Designing a nanobody against a DUF6894 domain-containing protein

The target is a DUF6894 domain-containing protein from Pseudomonadota, or possibly one domain of it: MPRYFFHTQIGEDVISDPTGIELRDPDAAWEAARETIRAALRHPQDQARLMTACLVVADADGEVVLEFPFSEAVALPADGTPTRH

The starting nanobody, numbered sequentially along its chain, is: QVQLVESGGGLVQPGGSLRLSCAASGSISSIDAVGWYRQAPGKQRELVAHIIGDDLTRYADSVKGRFTISRDNAKNTVYLQMNSLKPEDTAVYYCNEVSLQQLLGGLAGRPDYGSWGQGTQVTVSS

The predicted pose of the binder on its target:
Amino acid sequence: MPRYFFHTQIGEDVISDPTGIELRDPDAAWEAARETIRAALRHPQDQARLMTACLVVADADGEVVLEFPFSEAVALPADGTPTRH
Amino acid sequence: QVQLVESGGGLVQPGGSLRLSCAASGSISSIDAVGWYRQAPGKQRELVAHIIGDDLTRYADSVKGRFTISRDNAKNTVYLQMNSLKPEDTAVYYCNEVSLQQLLGGLAGRPDYGSWGQGTQVTVSS
């Protein structure tokens, strides 16, 4: 399975993912990014800083396959979310 | 603040299985991500598996295919099912919340996130 690396860019800083995770395809990478952001945003002392962050998902060649701003994950309800259908 | 308590460790032979339990004093659903860590004598504590939400799981390469992490919110418990155990799996196993740094940095080791429990000893030996 392809390996994807989930790096977080916050202003000038980058939190690097040195290990990555094997996922079936880019759709699985999108779902993993979404769930990662949702979990991160449940840390209330960090929410304001994280709203300016972007999750940058790269493949093993270093090619960016997905950029997911944290602010957009708030606007996209997940399964079981009490957000309006 | 939810407290997490480990149990289920023991002595097993190579190839054996154990299921560790991480029981919460409050609602486990209030914890964003829960991880199982292990620390062998003379080694750093390492994150071996974590679960984000109900079903997004990550595993260290050394345990992938053998260990399964799961969350049961109704029982306020996170489990680590360990199959095909090897002597190198011998360690004290701990569960804890996954820090924001570890959540965003994958399985890479990071500073302590609050306090740690006593852990549960797993010994794989003939």

All structures and shifts in binding described here are computed, not measured.

Binder L103, in CDR3, rests against target A39 and A40. What is your best estimate: does L103→I strengthen, weaken or preserve binding? Strengthens it greatly, by this estimate, and the variant becomes the parent sequence. I103 keeps both alanines, while binder R58 gains target T19 and binder L104 gains target A40. Isoleucine branches closer to the backbone, which may seat the loop better against the helix.

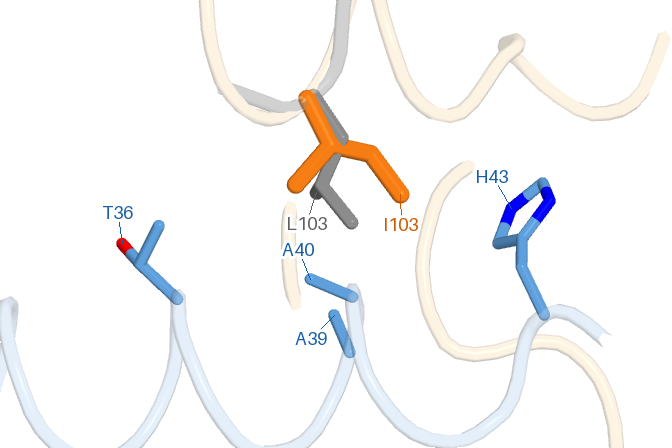
L103→I beside target T36, A39, A40 and H43, with the old side chain gray, the new one orange and target residues blue. These views use one predicted model apiece and draw its polar contacts as dashes; only those that persist from model to model count as bonds in the text.

Binder T57 and V98 only graze target I21 and H43, respectively. If T57→V + V98→P were adopted, would it be worth keeping? Yes, predicted binding improves, and both changes enter the parent sequence. The new residues graze the same partners, so their contacts do not explain the gain.

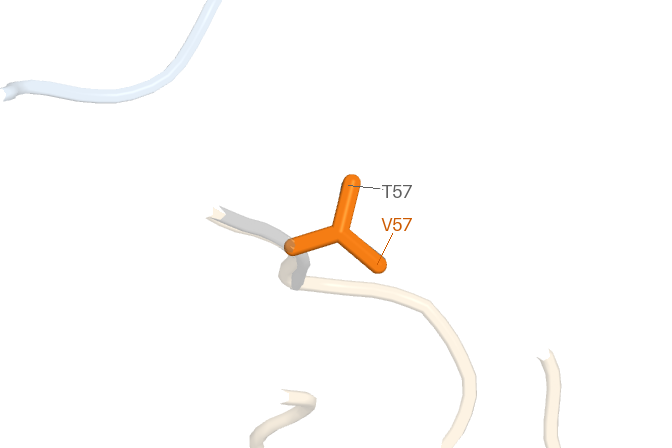
T57→V, with no target residue near enough to draw.

Binder I103 now touches target A39, A40 and H43, while binder G105 skims target I15 through P18. Weaker or stronger: the binder with I103→L + G105→M? Much weaker, in the prediction. L103 keeps only A39, and M105 meets I15. Binder I52 gains target E35, but binder R58 loses target T19. Undoing the first step probably contributes, though methionine may also cost something.

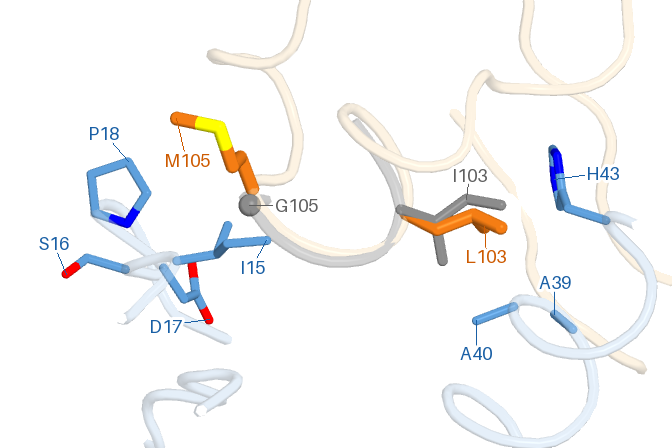
I103→L + G105→M with target I15 through P18, A39, A40 and H43.

Binder R58 forms a salt bridge with target D17 and touches T19 and I21, the last of which binder V57 grazes. Binder L100 nestles among target A40, H43, D46 and L50. Would you expect V57→T + R58→Y + L100→A to strengthen, weaken or preserve binding? Weaken it sharply, by this estimate. T57 still grazes I21, but Y58 has no steady partner and A100 falls short of L50. Binder I103 loses target H43, while binder I52 and L104 gain target E35 and F70, respectively. Losing both the charge pair and nonpolar bulk is a plausible cause.

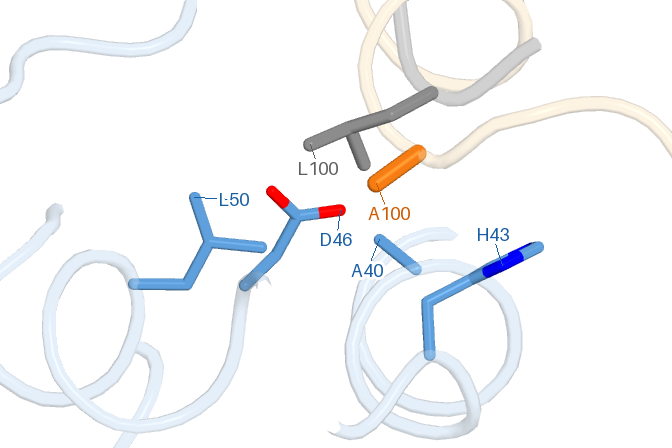
L100→A with target A40, H43, D46 and L50.

Binder D32 touches target A39 and forms a salt bridge with R42. Binder S99 brushes target H43, and binder Y113 has no steady contact. Would D32→K + S99→T + Y113→P be worth keeping? Yes, modelled binding improves, and all three join the parent sequence. K32 lies against A39 and R42 without the salt bridge, T99 still brushes H43, and P113 finds no partner. Binder I103 loses target H43. These contacts leave the gain unexplained, but the salt bridge appears dispensable in this combination.

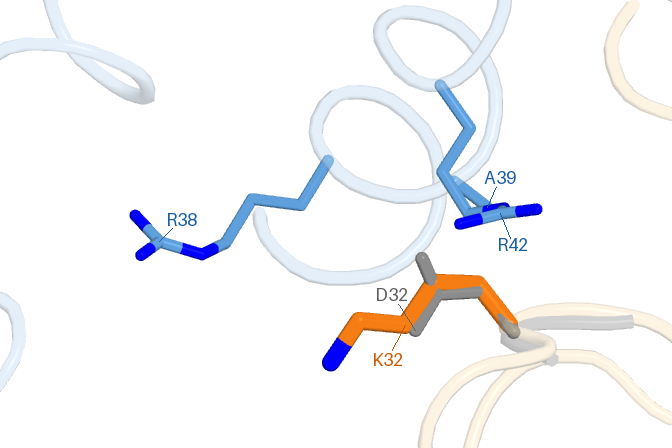
D32→K with target R38, A39 and R42.

Binder I103 sits on target A39 and A40. Weaker or stronger: the binder with I103→Y? Far weaker, as computed, with no reliable placement on the target. A tyrosine ring is probably too bulky for this close approach to the helix.

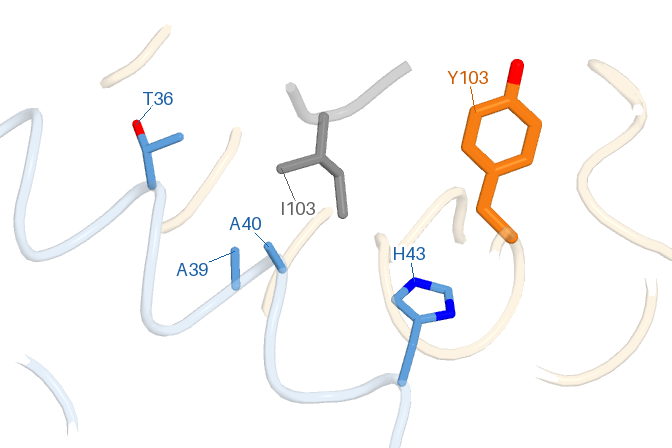
I103→Y laid onto the parent's pose, with target T36, A39, A40 and H43.

Binder L104 reaches target T8, I15, A40 and F70. By your estimate, does L104→I strengthen, weaken or preserve binding? Weakens it, in the prediction, so leucine stays. I104 holds T8 and I15 but loses A40 and F70. The branching that helps at position 103 seems here to shorten the reach across a largely nonpolar pocket.

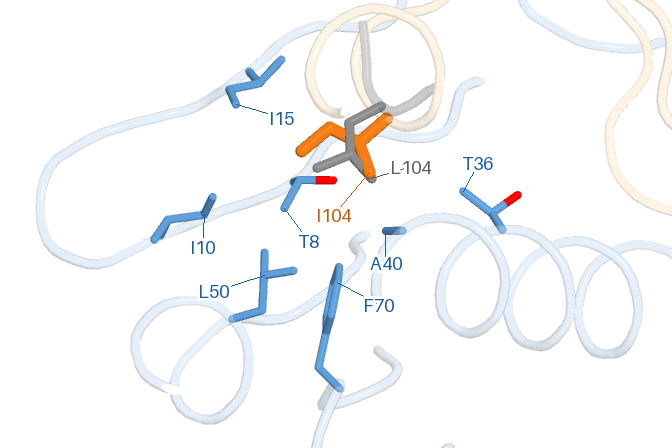
L104→I with target residues including T8, I15, A40 and F70.

Binder R58 pairs with target D17 and lies along T19, G20 and I21. Binder L100 touches target A40, H43, D46 and L50, and binder G105 skims target I15 through P18. If R58→K + L100→I + G105→E were adopted, should it stay? No, predicted binding declines steeply, and no dependable pose emerges. Lysine lacks arginine's flat, hydrogen-bonding tip, isoleucine alters the fit, and glutamate brings negative charge near target D17; any of these could matter.

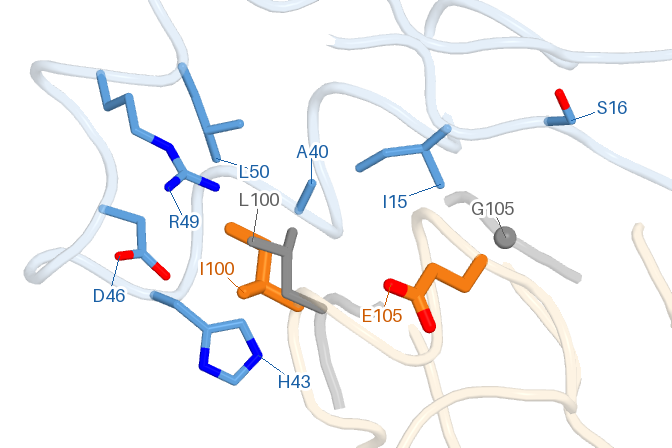
L100→I + G105→E with target I15, S16, A40, H43, D46, R49 and L50.

Binder I52 lightly touches target E35, T36 and A39, binder R58 holds the target's D17 loop, and binder L104 fills the pocket by target F70. Weaker or stronger: the binder with I52→Y + R58→K + L104→M? Much weaker, by prediction. The complex is too uncertain to read contacts from, though crowding by tyrosine or a poorer grip by lysine or methionine is possible.

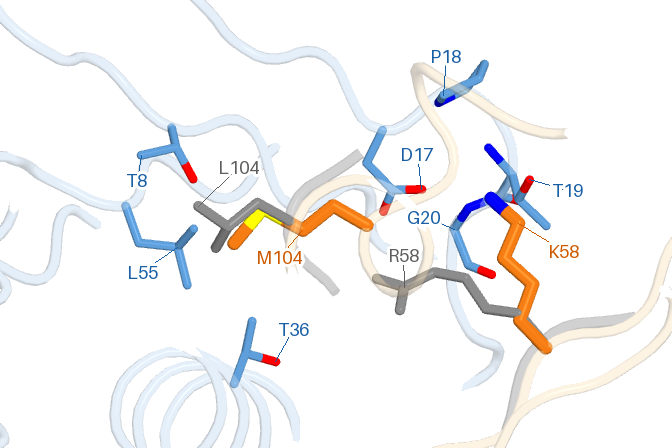
R58→K + L104→M laid onto the parent's pose, with target T8, D17 through G20, T36 and L55.

Binder R58 bridges to target D17, and binder I103 covers target A39 and A40. Do you expect R58→S + I103→V to strengthen, weaken or preserve binding? Weaken it greatly, by this estimate, leaving no trustworthy pose. Both replacements are smaller and may fall short of their partners, and serine cannot form the salt bridge.

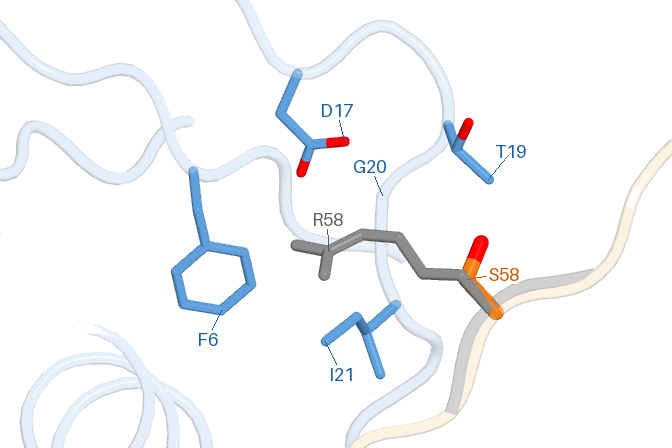
R58→S laid onto the parent's pose, with target F6, D17, T19, G20 and I21.

The backbone of binder S30 hydrogen-bonds to target R42, while binder L104 contacts target T8, I15, A40 and F70. Would S30→N + L104→N be worth adopting? No, computed binding falls heavily, and the binder's position becomes uncertain. Putting a polar amide in a greasy pocket is the likelier culprit, although this step does not separate the changes.

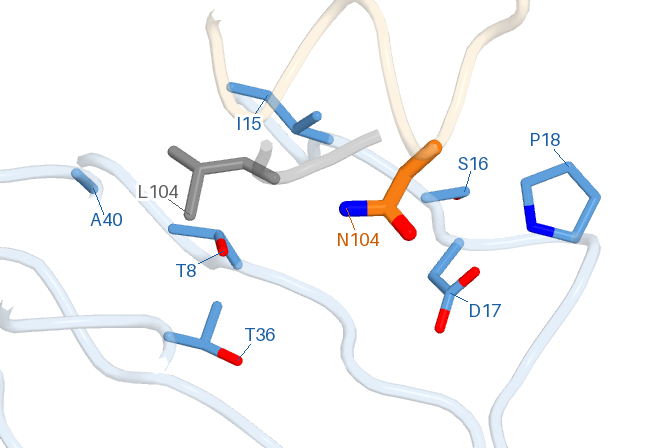
L104→N laid onto the parent's pose, with target T8, I15 through P18, T36 and A40.

Binder E97, at the base of CDR3, has no lasting contact with the target. Weaker or stronger: the binder with E97→T? Far weaker, as modelled. T97 has no lasting contact either, so contacts cannot explain the loss. Glutamate might support the loop's shape or offset nearby positive charge, such as that of target R42.

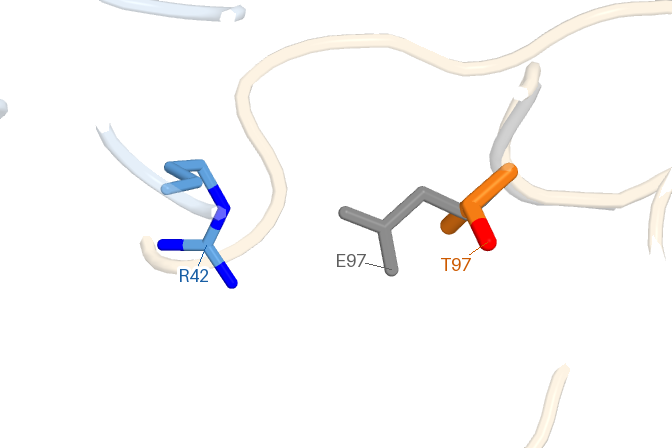
E97→T with target R42.

Binder I52 brushes target E35, T36 and A39, and binder R58 engages target D17, T19, G20 and I21. What is your estimate for I52→S + R58→N: does it strengthen, weaken or preserve binding? Weakens it severely, in the prediction, and no convincing complex results. Short, neutral asparagine probably cannot replace arginine on that loop, and serine may add to the loss.

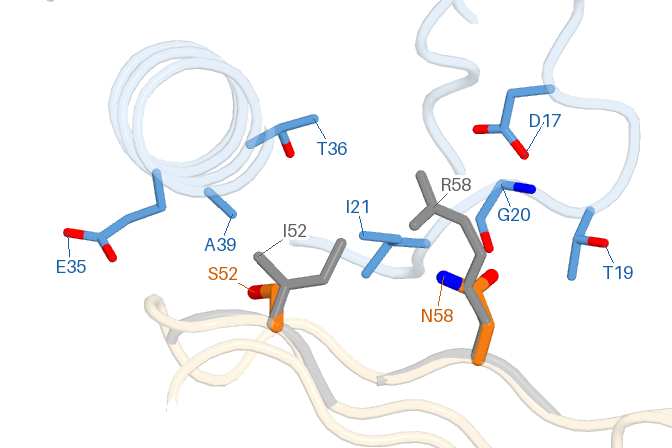
I52→S + R58→N laid onto the parent's pose, with target D17, T19 through I21, E35, T36 and A39.

Binder L100 contacts target A40, H43, D46 and L50, binder L104 spans target T8, I15, A40 and F70, and binder L107 grazes target T19. Is L100→S + L104→I + L107→F worth keeping? No, expected binding drops sharply. S100 hydrogen-bonds to D46 and the backbone of A40 but gives up H43 and L50. I104 retains only T8, and F107 has no steady partner. Binder E97 gains target H43, and binder R58 loses target T19. The new hydrogen bonds apparently cannot repay the lost packing.

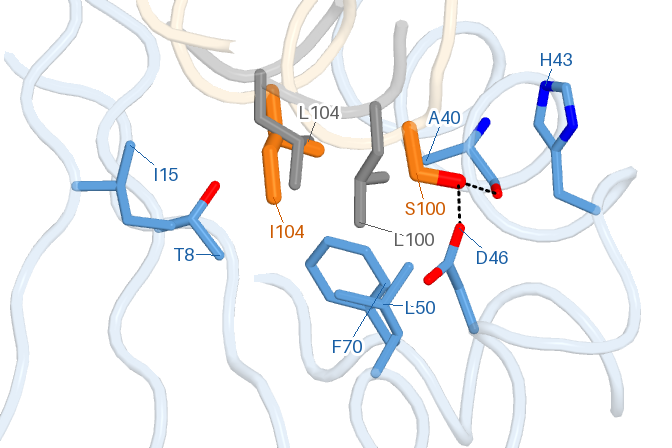
L100→S + L104→I with target T8, I15, A40, H43, D46, L50 and F70.

Binder L56 leans on target A32 and E35, while binder L100 and L104 flank target A40, reaching L50 and F70, respectively. Weaker or stronger: the binder with L56→F + L100→F + L104→F? Much weaker, as computed. F56 trades target E35 for L23, F100 keeps the same partners, and F104 trades target I15 for T36 and L50. The pose shifts, costing binder S30 its bond to target R42 and binder I103 its contact with target A40. Together, the larger rings seem to push the binder out of its seat.

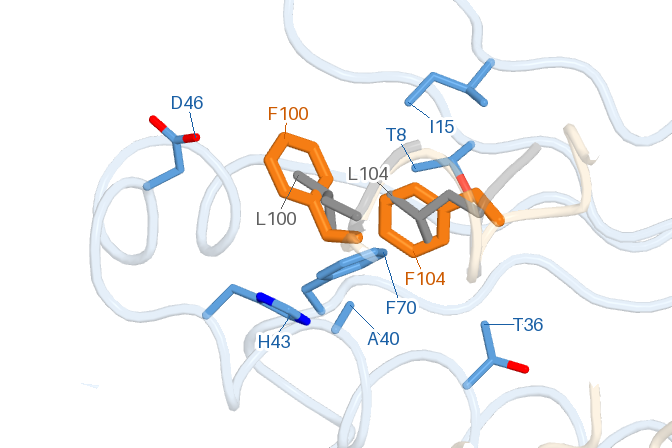
L100→F + L104→F with target T8, I15, T36, A40, H43, D46 and F70.

Binder K32 touches target A39 and R42, binder I103 touches target A39 and A40, and binder D112 has no steady partner. Would you estimate that K32→Y + I103→L + D112→E strengthens, weakens or preserves binding? Weakens it greatly, by this estimate. Y32 adds target R38 and a hydrogen bond to target E35, E112 remains unengaged, and L103 loses A40. Leucine at 103 is again a suspect, though the other changes may contribute.

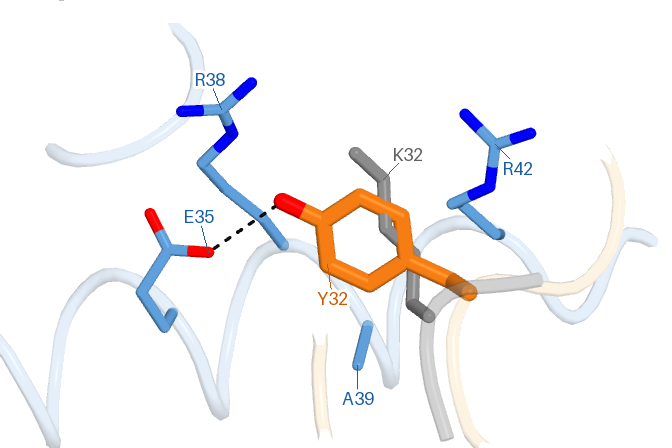
K32→Y with target E35, R38, A39 and R42.

The best design overall is the parent sequence left by the fifth step, carrying D32→K + T57→V + V98→P + S99→T + L103→I + Y113→P. It has a confidently modelled interface and is predicted to bind far better than the start: QVQLVESGGGLVQPGGSLRLSCAASGSISSIKAVGWYRQAPGKQRELVAHIIGDDLVRYADSVKGRFTISRDNAKNTVYLQMNSLKPEDTAVYYCNEPTLQQILGGLAGRPDPGSWGQGTQVTVSS

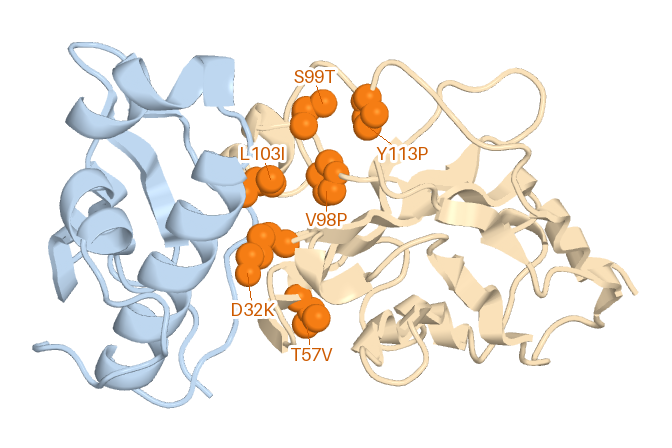
The whole final complex, with the target pale blue, the binder pale orange and side chains that differ from the start as orange spheres.

What does this target want from a binder? The predictions favor precisely shaped aliphatic side chains in CDR3: leucine at 100 against target A40, H43, D46 and L50, isoleucine at 103 on target A39 and A40, and leucine at 104 among target T8, I15, A40 and F70. In CDR2 they favor arginine at 58, paired with target D17. Single changes support the choices at 103 and 104, whereas the evidence for 58 and 100 comes only from combinations. Binder S30, K32 and L56 complete the modelled grip on the helix, and binder E97 is worth retaining despite having no steady contact.

The predictions disfavor leucine or tyrosine at 103, isoleucine at 104 and threonine at 97. They also disfavor combinations that replace binder R58 or put small, polar or aromatic residues at 100 and 104, even when these bring new hydrogen bonds or contacts.